Mutations in a nanobody against a DUF2116 family Zn-ribbon protein

The target was a DUF2116 family Zn-ribbon domain-containing protein from unclassified Candidatus Bathyarchaeota.

Target sequence: MAEAAGRWVKLRGYVCIVCGKKMWATRKPEFCVKCKSNVIRKTKEYRLACDNRACKHNSEGRYCKLKEPRIEGGECLSFEPREKK

Starting nanobody, numbered sequentially along the chain: QVQLQESGGGLVQAGGSLRLSCAASGNIIRDSIVGWYRQAPGKERELVAGIDEGGDPVYADSVKGRFTISRDNAKNTVYLQMNSLKPEDTAVYYCAVIDLDYGSDDYAKQYWGQGTQVTVSS

All structures and effects described here were computed, not measured by experiment.

The first mutant changed binder Pro57 to Ile, at a CDR2 position that only grazed target Arg41. Placed in the starting design, the initial baseline, it left predicted binding about where it was. Isoleucine also just brushed Arg41, suggesting a peripheral position.

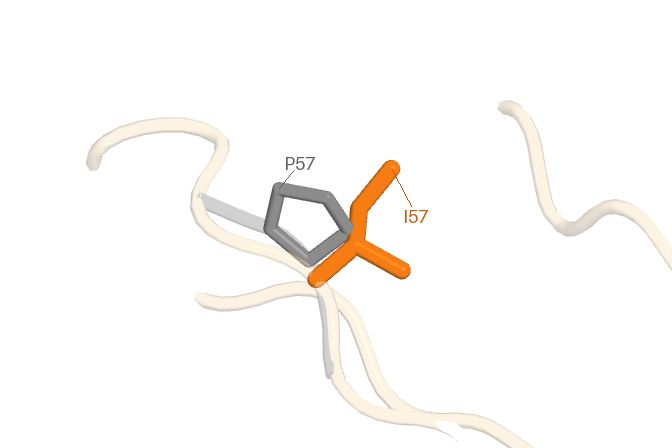
Pro57 to Ile, with the old side chain gray and the new one orange; target residues, blue in close-ups, are too distant to appear. Dashes in these pictures mark polar contacts in a single prediction; the discussion ignores those that don't recur across predictions.

Asp52 to Ser in CDR2 was combined with Asp106 to Gly and Tyr107 to Thr in CDR3. Asp52 had skimmed target Arg41, Asp106 had a salt bridge to target Lys21 and a backbone hydrogen bond to Lys22, and Tyr107 lay against target Gly20 and Lys21. The change decreased predicted affinity. No reliable binding mode emerged, possibly because both the charge and the ring facing Lys21 were gone.

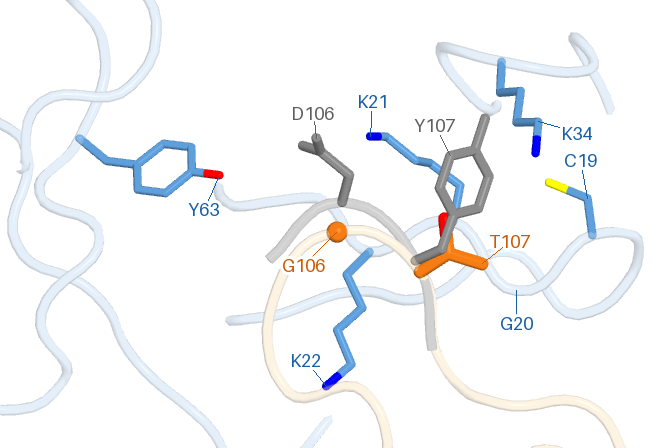
Tyr107 to Thr and Asp106 to Gly, with target Cys19 through Lys22, Lys34 and Tyr63.

Another mutant carried Ile98 to Tyr, Leu100 to Tyr and Ser104 to Pro, all in CDR3. Ile98 had rested on target Ile17, Leu100 on target Val15 and Thr43, and the backbones of Leu100 and Ser104 had hydrogen-bonded to target Lys22. Predicted binding went down against the baseline. The complex could not be modelled confidently; the tyrosines may have crowded the interface, or proline may have distorted the loop.

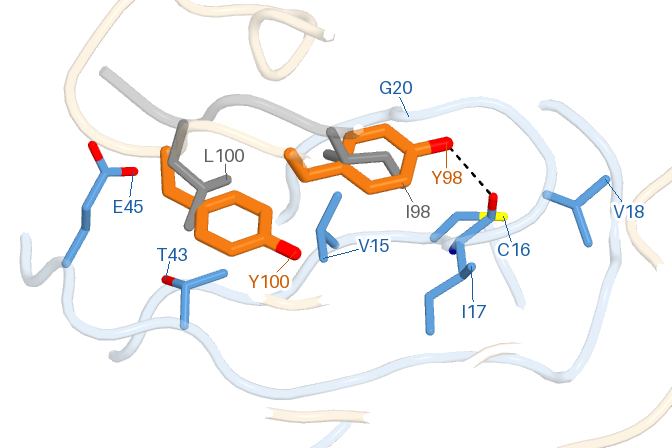
Ile98 to Tyr and Leu100 to Tyr, with target Val15 through Val18, Gly20, Thr43 and Glu45.

Tyr102 to Asp replaced a CDR3 residue with no persistent target contact. The substitution enhanced predicted affinity, and this mutant became the baseline. Asp102 had no lasting contact either, but binder Asp105 now packed against and hydrogen-bonded to target Tyr63. The benefit was probably indirect, through loop shape or attraction to a target rich in lysine and arginine.

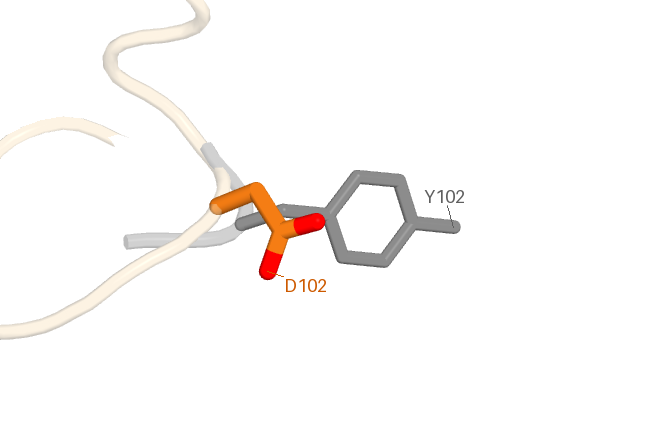
Tyr102 to Asp, with no target residue near enough to draw.

Asp56 to Pro in CDR2 came with Asp105 to Gly and Tyr107 to Val. Asp56 had lightly touched target Arg41, while Tyr107 covered target Gly20 and Lys21. Asp105 had a backbone hydrogen bond to target Trp24, a salt bridge to Arg47 and its contacts with Tyr63. Placed in the baseline, these mutations shifted predicted binding very unfavorably. The binder had no dependable placement, and lost CDR3 contacts or a strained CDR2 could each be responsible.

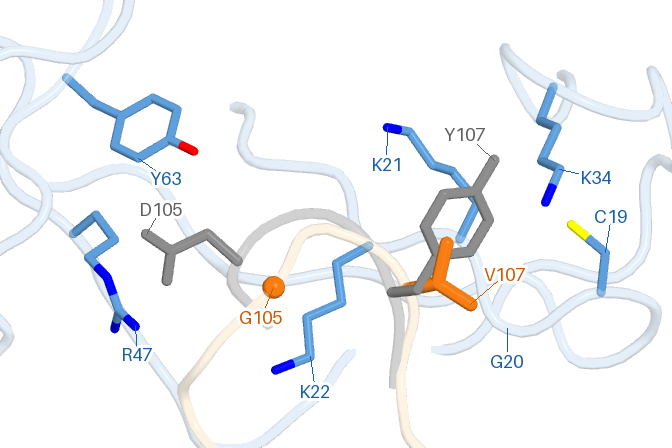
Tyr107 to Val and Asp105 to Gly, with target Cys19 through Lys22, Lys34, Arg47 and Tyr63.

Glu53 to Asp shortened a CDR2 side chain that just reached target Lys44 in the baseline. The change did not appreciably alter predicted affinity. Asp53 formed a salt bridge with Lys44, but binder Asp105 lost its bridge to target Arg47, so the two effects may have cancelled.

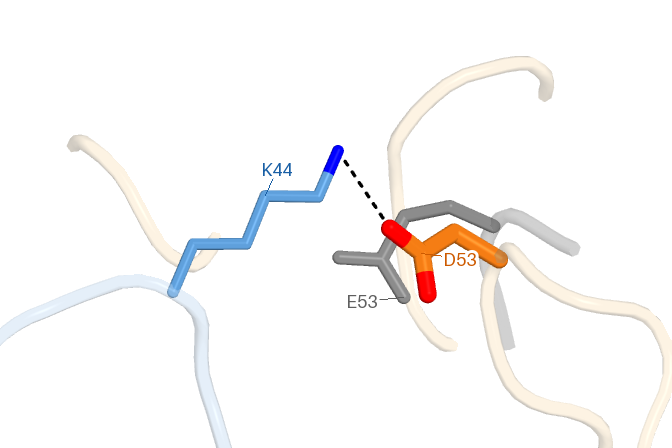
Glu53 to Asp, with target Lys44.

Pro57 to Asp, Leu100 to His and Asp102 to Gln were tried together. Pro57 had been at the fringe of target Arg41, Leu100 had contacted target Val15, Thr43 and Lys22, and Asp102 had no regular partner. Predicted binding was flat against the baseline. Asp57 stayed peripheral, Gln102 grazed Lys22, and His100 kept the backbone bond to Lys22 and the packing on Thr43 but left Val15. Binder Gln110 gained a hydrogen bond to the backbone of target Cys19, perhaps offsetting the one Asp105 lost to target Tyr63.

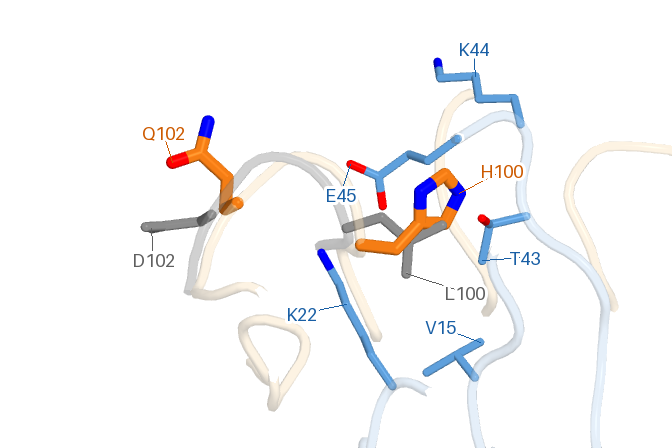
Leu100 to His and Asp102 to Gln, with target Val15, Lys22 and Thr43 through Glu45.

Ile33 to Lys in CDR1 and Ile98 to Leu altered residues that both packed against target Ile17. The pair was roughly neutral for predicted affinity. Both replacements kept that contact, and Lys33 also reached target Val15, Arg41 and the backbone of Lys42. Placing a positive charge beside Arg41 may have cost what the added contacts gained.

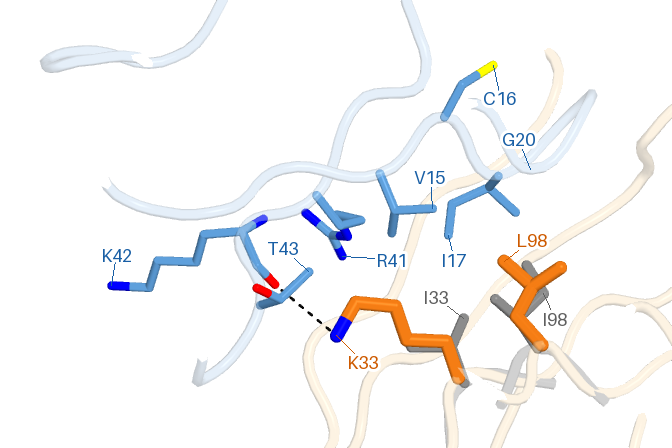
Ile33 to Lys and Ile98 to Leu, with target Val15 through Ile17, Gly20 and Arg41 through Thr43.

Tyr107 to Phe removed the hydroxyl from the ring lying on target Gly20 and Lys21. In the baseline, it left predicted binding essentially unchanged. Phe107 held the same contacts and added target Lys34, suggesting that the hydroxyl was dispensable.

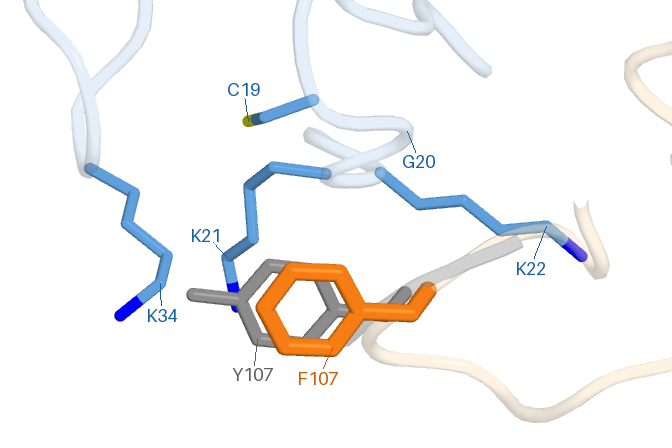
Tyr107 to Phe, with target Cys19 through Lys22 and Lys34.

Pro57 to Gly, Ile98 to Glu and Tyr107 to His changed, respectively, the faint contact with target Arg41, the packing on Ile17 and the ring over Gly20 and Lys21. Together they sharply decreased predicted affinity. No trustworthy complex was obtained. A carboxylate against hydrophobic Ile17 was a plausible cause, although the other mutations could have contributed.

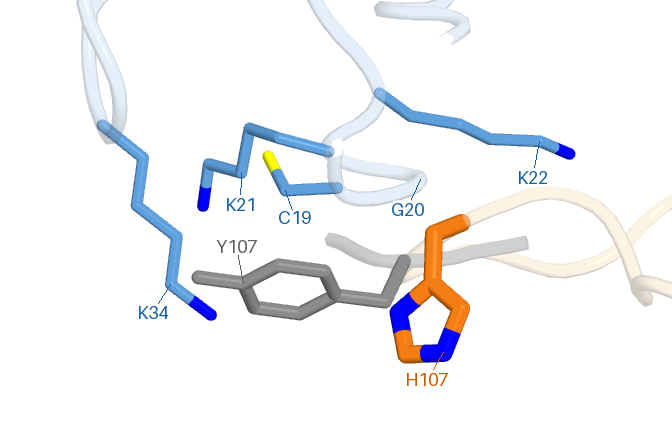
Tyr107 to His, with target Cys19 through Lys22 and Lys34.

Ser104 to Arg, Asp105 to Gly and Asp106 to Glu rewrote the CDR3 stretch that bonded to target Lys21, Lys22, Trp24, Arg47 and Tyr63. Predicted binding fell relative to the baseline. Glu106 preserved the salt bridge to Lys21 and the backbone bond to Lys22, but Arg104 found no stable partner, Gly105 only brushed Lys22, and binder Leu100 lost its backbone bond to that lysine. The loop had probably loosened, which points more to positions 104 and 105 than to 106.

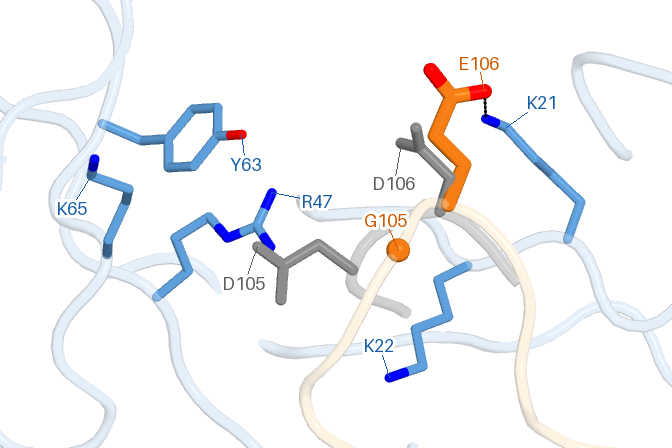
Asp106 to Glu and Asp105 to Gly, with target Lys21, Lys22, Arg47, Tyr63 and Lys65.

Tyr107 to Phe returned with Ala108 to Val and Gln110 to Glu, also in CDR3. Tyr107 had covered target Gly20 and Lys21, Ala108 had bonded backbone to backbone with Gly20, and Gln110 had skirted target Ile17 through Gly20. The substitutions greatly reduced predicted affinity. The binding mode became uncertain. Since Phe107 alone was tolerated, the likelier causes were a branched side chain disturbing the backbone pairing or a charge beside the hydrophobic patch.

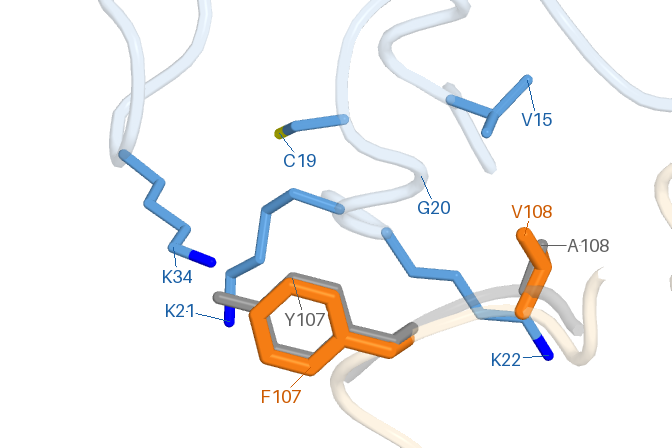
Tyr107 to Phe and Ala108 to Val, with target Val15, Cys19 through Lys22 and Lys34.

Asp105 to Phe replaced the residue bonded to target Trp24, Arg47 and Tyr63. Placed in the baseline, it barely moved predicted binding. Phe105 gave up those bonds and packed against target Arg47 and Lys65. Their long side chains apparently offered enough surface to compensate, so the salt bridge was not essential.

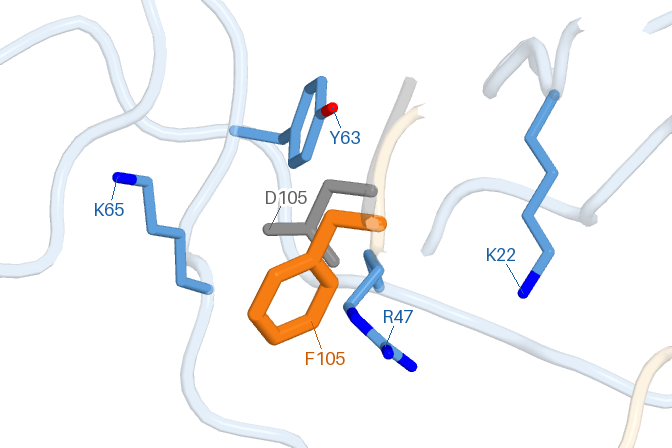
Asp105 to Phe, with target Lys22, Arg47, Tyr63 and Lys65.

Ile98 to Leu was paired with Gln110 to Met. Ile98 had sat on target Ile17, and Gln110 had loosely bordered target Ile17 through Gly20. The change increased predicted affinity, and both mutations entered the baseline. The new residues made much the same contacts, while binder Leu100 gained packing on target Lys22. A better hydrophobic fit is possible, but the contacts explain little, and neither mutation was tested alone.

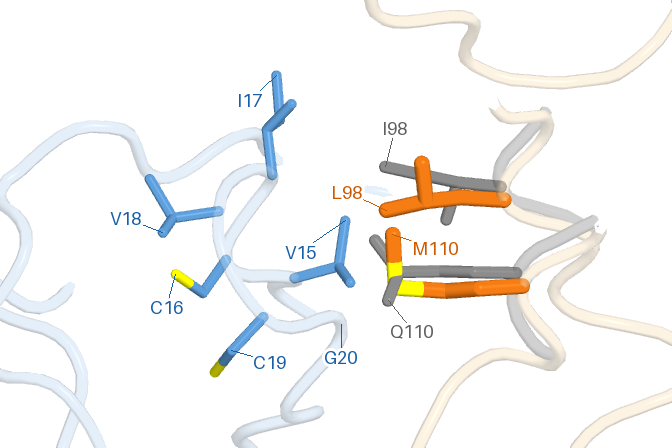
Ile98 to Leu and Gln110 to Met, with target Val15 through Gly20.

Leu100 to Val trimmed a side chain that touched target Val15, Lys22 and Thr43. Predicted binding stayed level with the baseline. Val100 lost the packing on Lys22 but retained the other contacts and the backbone hydrogen bond, which seemed to matter more than side-chain length.

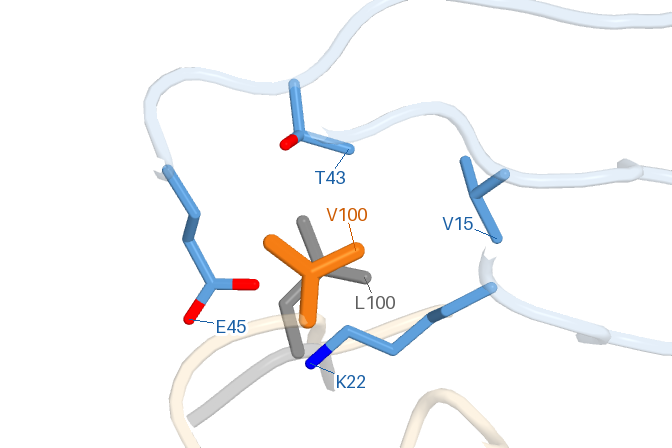
Leu100 to Val, with target Val15, Lys22, Thr43 and Glu45.

Asp31 to Asn in CDR1 accompanied Pro57 to Leu and Leu100 to Lys. Asp31 had no consistent contact, Pro57 grazed target Arg41, and Leu100 touched target Val15, Lys22 and Thr43. The substitutions enhanced predicted affinity, and all were kept. Asn31 brushed target Lys44, Leu57 remained marginal, and Lys100 retained Thr43 and the backbone bond to Lys22. Elsewhere, binder Ile33 packed on target Arg41, Leu98 reached Val15, and Asp101 bonded to the backbone of Lys44. The interface appeared to settle more closely, though no single mutation could be credited.

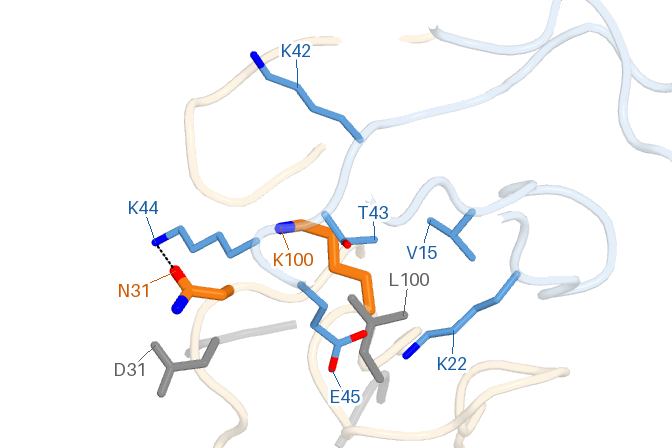
Leu100 to Lys and Asp31 to Asn, with target Val15, Lys22 and Lys42 through Glu45.

That mutant was the best overall, carrying Asn31, Leu57, Leu98, Lys100, Asp102 and Met110. It was predicted to bind far better than the starting design, with moderate confidence in the modelled interface.

Final sequence: QVQLQESGGGLVQAGGSLRLSCAASGNIIRNSIVGWYRQAPGKERELVAGIDEGGDLVYADSVKGRFTISRDNAKNTVYLQMNSLKPEDTAVYYCAVLDKDDGSDDYAKMYWGQGTQVTVSS

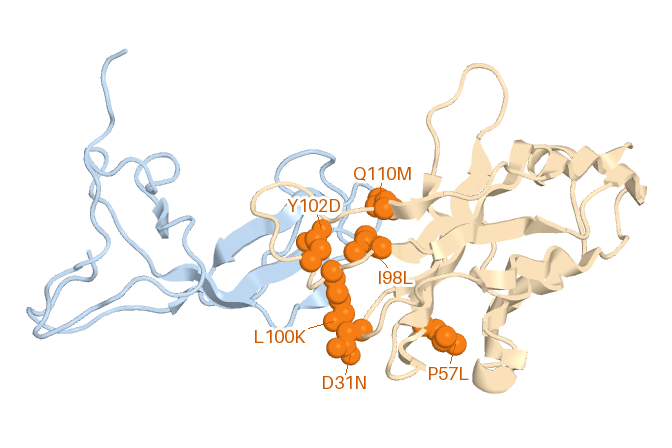
The final complex, with the target pale blue, the binder pale orange and side chains that differ from the start as orange spheres.

For this target, the predictions favor hydrophobic cover over Val15, Ile17, Val18 and Val39, supplied by binder Ile33, Leu47, Val58 and Leu98, with binder Tyr37 bonding to the backbone of Ile17. They also favor a CDR3 whose backbone, at positions 100, 104, 105, 106 and 108, hydrogen-bonds to target Gly20, Lys22 and Trp24. Acidic binder residues suit the surrounding positive charges: in the final model, Asp56 paired with target Arg41, Asp102 with Lys22, Asp105 with Arg47 and Asp106 with Lys21. On the binder, the predictions support Tyr or Phe at 107, Ser at 104 and Ala at 108, while allowing variety at 57 and 100, and Phe at 105. They discourage Tyr or Glu at 98, Pro or Arg at 104, Gly at 105 or 106, Thr, Val or His at 107, and Val108 with Glu110, although each warning comes from mutants with several changes.